Antibody design against a bacterial HPt domain-containing protein

The binder covers a mostly helical surface of an HPt domain-containing protein from Alphaproteobacteria, where hydrophobic side chains lie beside polar and charged ones. All structures and outcomes here are computed predictions, plausible but untested by experiment.

The target sequence is: MGGPASRMLTPEAYRKANAALEEVIPPIDDEVRRLLQELQDALQAKQAGGRDVMWNNAHEIRGLAGTVRKVTLGQAANLICHYLNDTAADFIPDQGVMQTIVVVAHQALREDADTDPMIKVLVQDGARAVLAQRHREGRD

The starting antibody Fv is: VH: QVKLVQSGAEVKKPGASVKVSCKASGYTSTFSIVAWVRQAPGQGLEWIGEILTNHGVTNYAQKFQGRATMTADTSTSTVYMELSSLRSEDTAVYYCARQVNLLIGPNVWGQGTTVTVSS VL: DIQMTQSPSSLSASVGDRVTITCQASQDINLYLNWYQQKPGKAPKLLIYYTNKLQSGVPSRFSGSGSGTDYTFTISSLQPEDIATYYCQQTYKSSKTFGGGTKVEIK

Numbering runs sequentially along each chain. Binder residues are marked VH or VL, and unmarked residues belong to the target. At the start, VH covers Val103 and the stretch from Pro117 to Asp125, while VL lies against Arg33 and the stretch from His106 to Glu111. Each trial modifies the best design so far, the incumbent, and is compared with it.

Trial 1. The edit is VL S94G, in CDR-L3, where the serine only grazes Arg110 and Asp116. The design ranks lower and is set aside. The model cannot place it reliably on the target. So faint a contact hardly explains the loss, though glycine may loosen a loop whose neighbouring residues hydrogen-bond to Arg110 through their backbone.

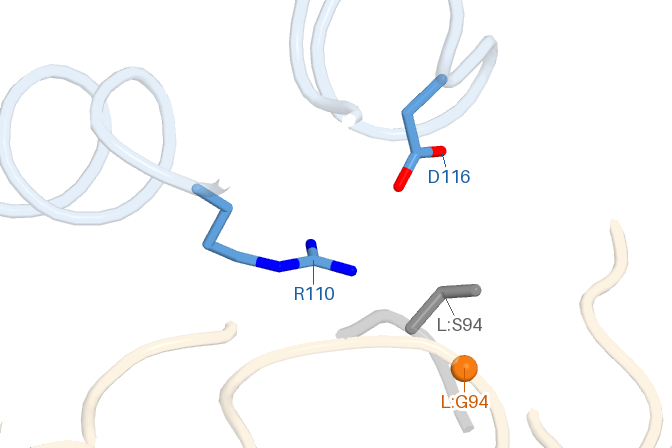
VL S94G is shown near Arg110 and Asp116, with the old side chain in gray, the new one in orange and target residues in blue. Throughout, dashed lines are the polar contacts of just the one model drawn; a bond that most other predictions lack is treated as absent in the text.

Trial 2. VH L52E replaces a CDR-H2 leucine that rests against Met118 and Leu122. The ranking is essentially unchanged, and the incumbent stays. The glutamate still touches Met118, but it loses Leu122 and brings its negative charge near Asp125. VH His55 stops packing against Asp125, and VL Tyr50 leaves Arg33. These changes look unfavourable, so the position appears to have some tolerance.

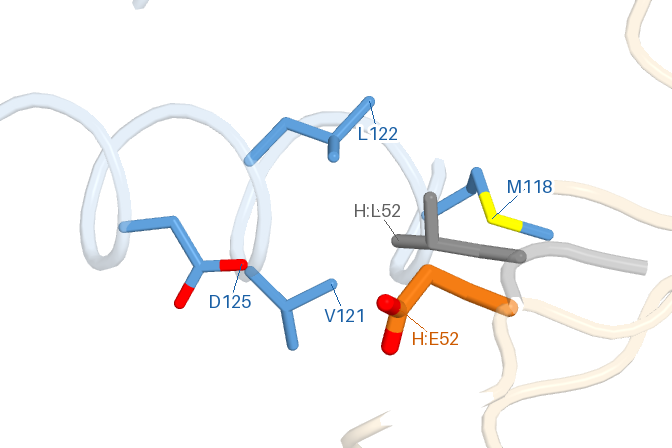
VH L52E is shown with Met118, Val121, Leu122 and Asp125.

Trial 3. VH L52I/N101F changes the same leucine, along with a CDR-H3 asparagine that touches Val103. This design ranks far lower and is dropped. No dependable binding geometry emerges. Isoleucine branches nearer the backbone than leucine, and phenylalanine is much bulkier than asparagine, so either could fit poorly. The pair does not tell us which.

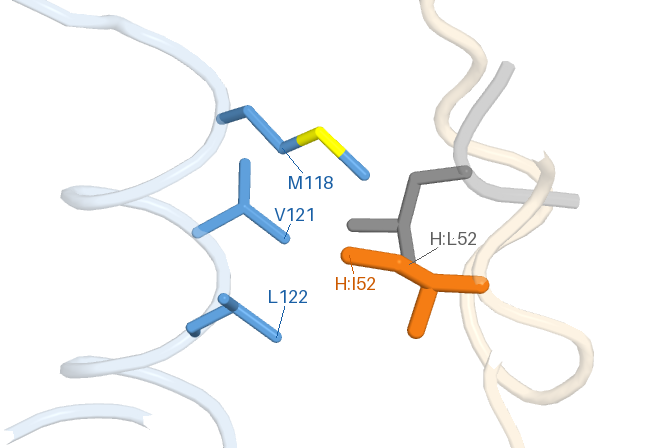
VH L52I is shown with Met118, Val121 and Leu122.

Trial 4. VH V57I is combined with VL N30D. The CDR-H2 valine sits against Pro117, Met118 and Val121, while the CDR-L1 asparagine touches Arg33 and hydrogen-bonds to it through the backbone. The result ranks far below the incumbent, which is retained. The placement of the Fv becomes uncertain. An aspartate might seem suited to Arg33, but the target also has acidic residues nearby, and the extra carbon of isoleucine could crowd the VH contact.

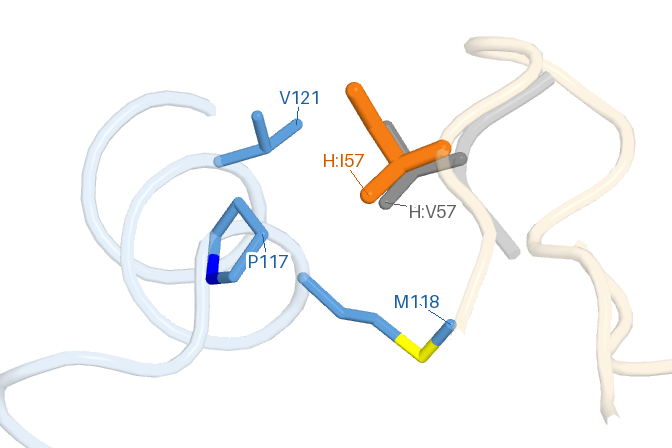
VH V57I is shown with Pro117, Met118 and Val121.

Trial 5. The edits are VL Y32E/K53N. The CDR-L1 tyrosine lies against Leu109 and hydrogen-bonds to the backbone of His106, and the CDR-L2 lysine just brushes Gln37. The pair ranks far lower and goes no further. The model finds no trustworthy arrangement of the complex. Putting a charge where a ring covered a leucine is a plausible cause, although the lysine edit may contribute.

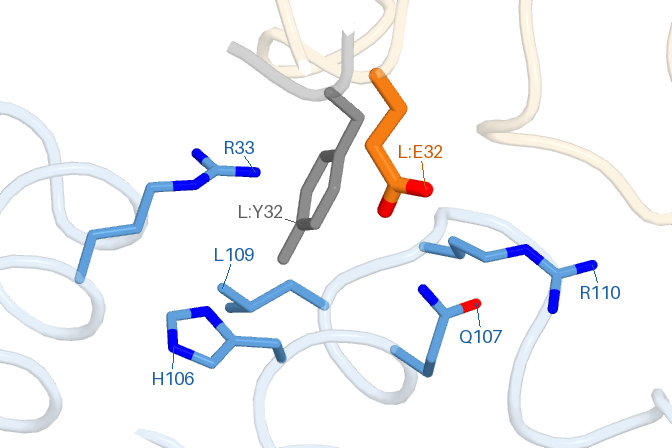
VL Y32E is shown with Arg33, His106, Gln107, Leu109 and Arg110.

Trial 6. VL L31A shortens a CDR-L1 leucine that leans on Arg33. It ranks about level with the incumbent and is not adopted. The alanine makes no persistent contact, while VL Asn30 gains a hydrogen bond to Asp29. Either the leucine contributes little in this pose, or the new bond compensates for it.

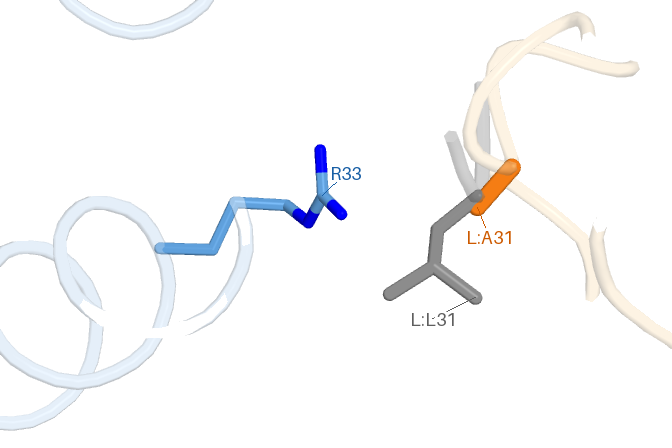
VL L31A is shown beside Arg33.

Trial 7. VH L102N is paired with VL Y92R. The CDR-H3 leucine touches Val103, Gln107 and Leu122. The CDR-L3 tyrosine lies along Arg110 and Glu111, with a backbone hydrogen bond to Arg110. The design ranks much lower, leaving the incumbent in place. Its position on the target is unresolved. A polar amide is probably a poor partner for valine and leucine, and the new arginine could repel Arg110, but the two effects cannot be separated here.

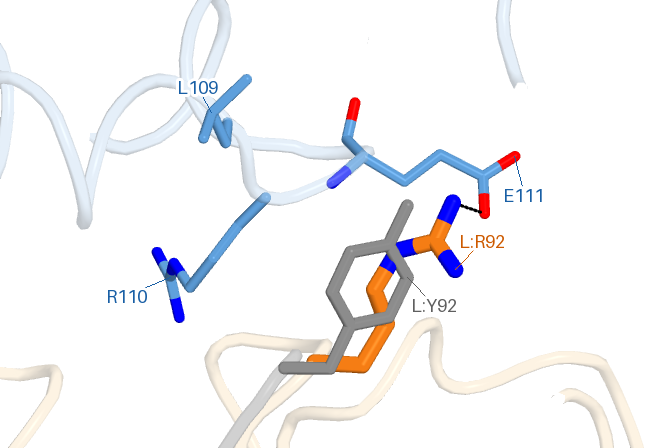
VL Y92R is shown with Leu109, Arg110 and Glu111.

Trial 8. VH V57W/L103S alters the valine over Pro117, Met118 and Val121, and a CDR-H3 leucine that contacts His106. This combination ranks far lower and is discarded. The model does not settle on a reliable complex. Tryptophan may be too large for the valine's place, and serine gives up most of the leucine's packing surface.

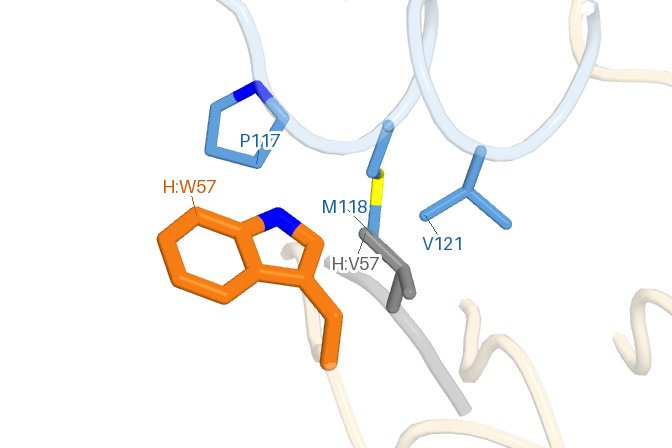
VH V57W is shown with Pro117, Met118 and Val121.

Trial 9. VH Q99S accompanies VL Y32M. The CDR-H3 glutamine has no lasting contact with the target, and the tyrosine is the one that meets Leu109 and the His106 backbone. The design ranks higher and becomes the incumbent, carrying both edits forward. The methionine gives up the hydrogen bond but lies against Leu109 and Arg110. VL Asn30 gains hydrogen bonds to Asp29 and the Leu109 backbone, and VL Tyr50 gains one to His106. Some packing is lost, including VH Leu102 against Val103. A flexible hydrophobic side chain may let the VL loops settle better, though VH Ser99, which also stays clear of the target, could help indirectly.

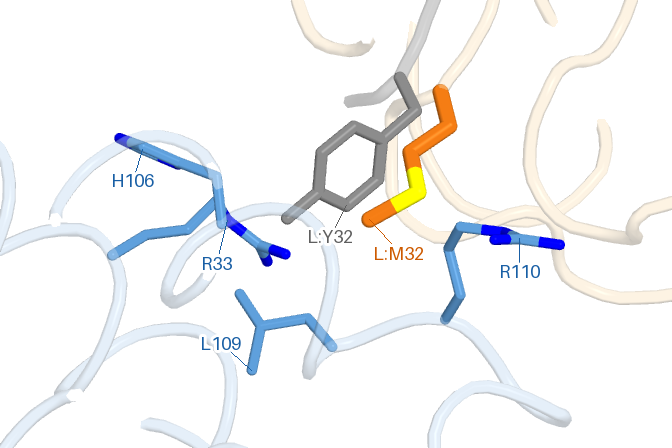
VL Y32M is shown with Arg33, His106, Leu109 and Arg110.

Trial 10. The edits are VH L102F and VL S94H. In the incumbent, the leucine contacts Gln107, Met118 and Leu122, with a backbone hydrogen bond to Gln107, and the serine hydrogen-bonds to Asp112. The variant ranks lower and is not kept. The histidine preserves the bonds to Asp112, and the phenylalanine touches the same residues as the leucine but loses the backbone bond. Added bulk at either position may be responsible, although the contacts say little.

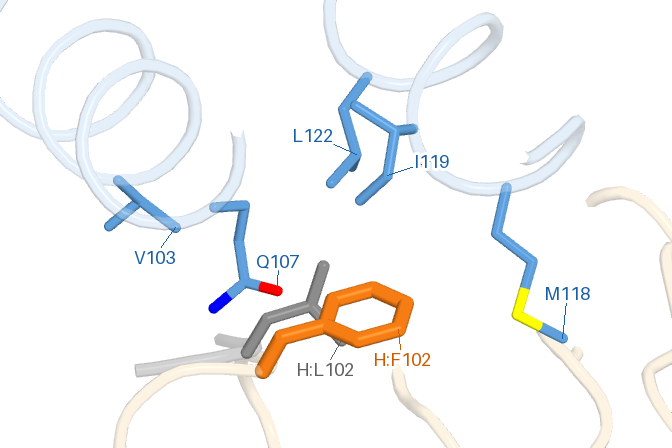
VH L102F is shown with Val103, Gln107, Met118, Ile119 and Leu122.

Trial 11. VH V57F is joined by VL Y50S. The valine now touches Pro117 and Met118, and the CDR-L2 tyrosine both rests against His106 and hydrogen-bonds to it. The design falls far lower in the ranking, so the incumbent stands. The predicted placement is unreliable. Serine probably cannot reach His106 as tyrosine does. Each enlargement of VH Val57 has also ranked far lower, which suggests limited room, but each came with a second edit.

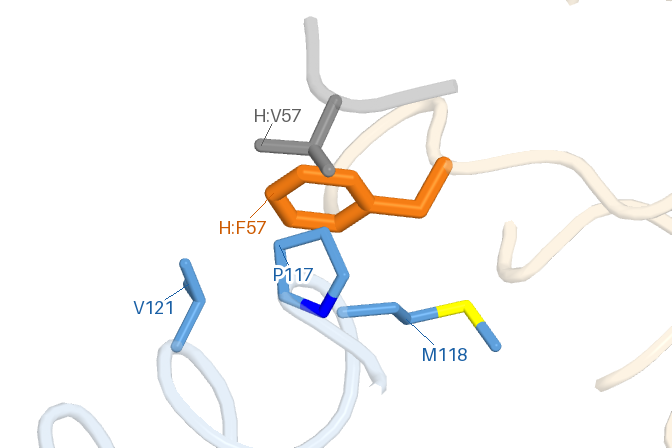
VH V57F is shown with Pro117, Met118 and Val121.

Trial 12. VL Y92W enlarges the ring that lies along Arg110 and Glu111, at a position whose backbone hydrogen-bonds to Arg110. It ranks lower, and the tyrosine stays. Tryptophan keeps both neighbours, reaches Leu109 and hydrogen-bonds to Glu111, but the backbone bond to Arg110 is gone. VL Met32 and VL Asn30 both lose their hold on Leu109, and VL Lys96 comes near the similarly charged Arg110. The larger ring seems to gain its contacts at the expense of CDR-L1.

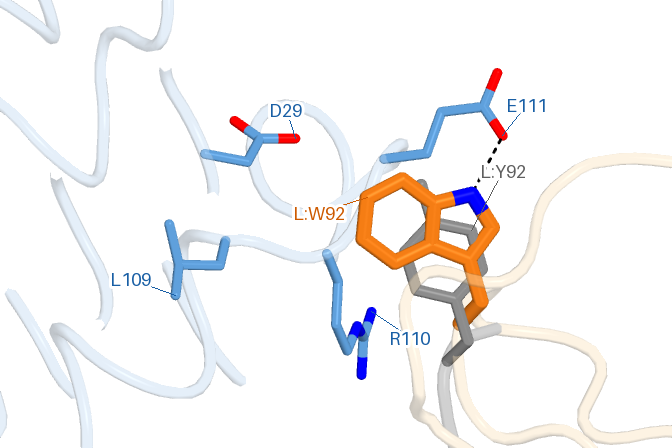
VL Y92W is shown with Asp29, Leu109, Arg110 and Glu111.

Trial 13. VL M32S shortens the side chain that lies against Leu109 and Arg110. The design ranks lower, so methionine is retained. The serine makes no consistent contact. VL Asn30 loses its hydrogen bonds to Asp29 and the Leu109 backbone, and VL Lys93 loses a salt bridge to Glu111. A substantial nonpolar side chain here probably supports the surrounding contacts as well as making its own.

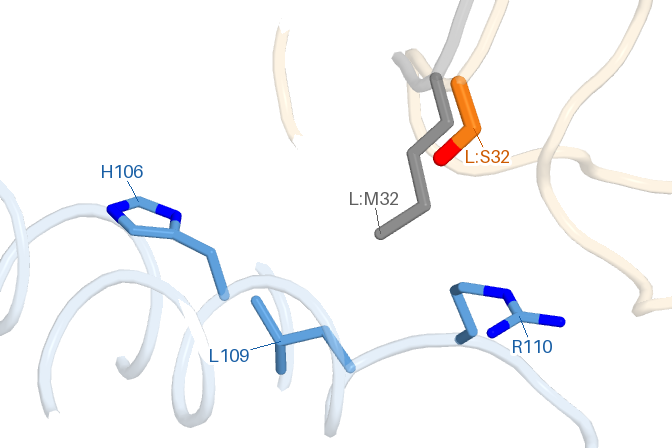
VL M32S is shown with His106, Leu109 and Arg110.

Trial 14. VL Y92R, this time alone, replaces the tyrosine beside Arg110 and Glu111. It ranks below the incumbent and is left behind. The arginine forms a salt bridge and a backbone hydrogen bond with Glu111, and VH gains some packing. However, this position no longer touches Arg110, and the hydrogen bonds from VL Asn30 to Leu109 and from VL Tyr50 to His106 disappear. As with tryptophan, a new bond to Glu111 apparently fails to repay what is disturbed nearby.

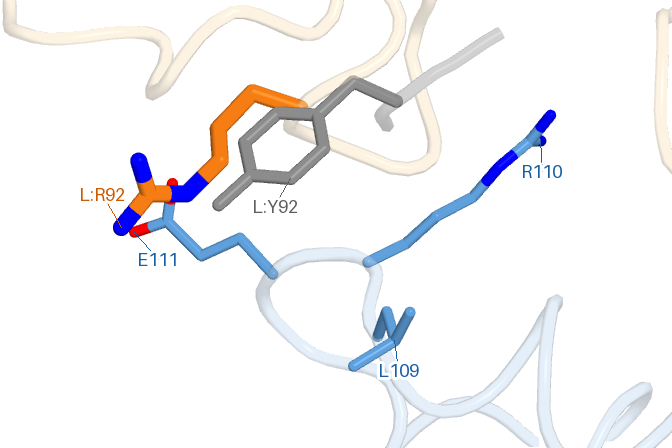
VL Y92R is shown with Leu109, Arg110 and Glu111.

Trial 15. VL K93S replaces the CDR-L3 lysine that forms a salt bridge with Glu111. The design ranks higher and takes over as the incumbent. The serine's backbone hydrogen-bonds to Arg110, and VL Tyr92 gains a backbone-to-backbone bond with Glu111. Along with the salt bridge, the design loses bonds from VH Asn59 to Asp116 and from the VL Ser94 backbone to Asp112, and VL Lys96 moves near Arg110. Exposed salt bridges often contribute little, and a small neutral residue may let the loop backbone fit the target better.

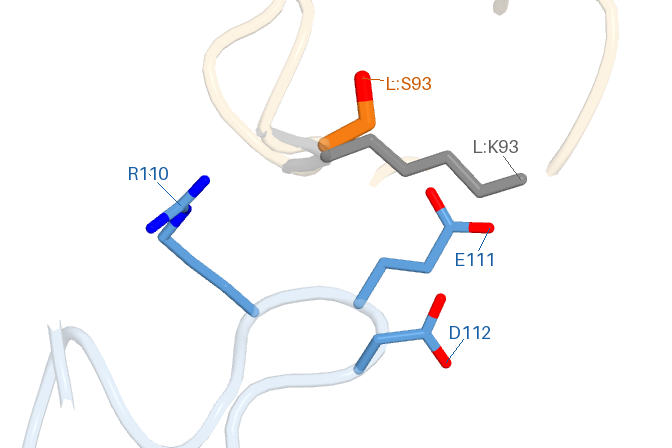
VL K93S is shown with Arg110, Glu111 and Asp112.

Trial 16. VL N30S/M32L changes two CDR-L1 residues. The asparagine hydrogen-bonds to Asp29, Arg33 and the Leu109 backbone, and the methionine touches Leu109 and Arg110. The pair ranks higher, and both edits enter the incumbent. The Fv shifts on the target, so that the serine hydrogen-bonds to Arg33 and His106 and the leucine rests against His106. VH Phe31 gains contacts with Thr100, Asp125 and Ala129, while VH Leu102 leaves Gln107 and VH Leu103 leaves His106. The benefit probably comes from this repositioning as a whole, and neither edit can be credited alone.

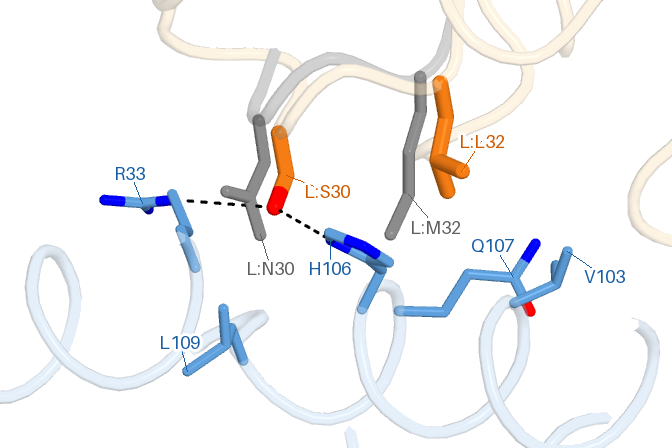
VL N30S/M32L is shown with Arg33, Val103, His106, Gln107 and Leu109, with the old binder superposed on the new pose.

The best design is that of trial 16, which differs from the start by VH Q99S and VL N30S/Y32L/K93S. It ranks far higher than the starting Fv, and its interface is modelled with confidence.

Its sequence is: VH: QVKLVQSGAEVKKPGASVKVSCKASGYTSTFSIVAWVRQAPGQGLEWIGEILTNHGVTNYAQKFQGRATMTADTSTSTVYMELSSLRSEDTAVYYCARSVNLLIGPNVWGQGTTVTVSS VL: DIQMTQSPSSLSASVGDRVTITCQASQDISLLLNWYQQKPGKAPKLLIYYTNKLQSGVPSRFSGSGSGTDYTFTISSLQPEDIATYYCQQTYSSSKTFGGGTKVEIK

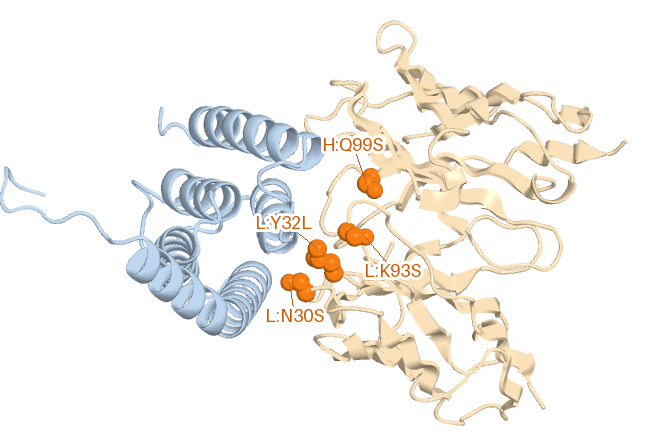
The whole final complex is shown with the target in pale blue, the binder in pale orange and the side chains that differ from the start as orange spheres.

On the VH side, the predictions favor mostly nonpolar cover for Thr100, Val103 and the helix face around Met118, Val121 and Leu122. VH Phe31, Leu52, Val57, Leu102 and Leu103 supply it, although VH position 52 tolerates glutamate. Polar partners serve the edges, with VH His55 bonding to Asp125 and VH Asn101 to Gln99.

On the VL side, the favored design gathers around His106, with a small hydrogen-bonding residue at VL position 30, an aliphatic one at VL 32, and tyrosines at VL 50 and 92. A serine at VL 93 is preferred to lysine. VL Asp28 and VL Lys53 make salt bridges to Arg33 and Asp41 in the final model, though neither is tested alone.

The predictions argue against glycine at VL 94, serine at VL 32, and tryptophan or arginine at VL 92. Larger residues at VH 57 and replacements for VH Leu102 are suspect too, on the weaker evidence of paired edits. Above all, they favor preserving the fit of neighbouring loops over adding a side-chain bond to Glu111.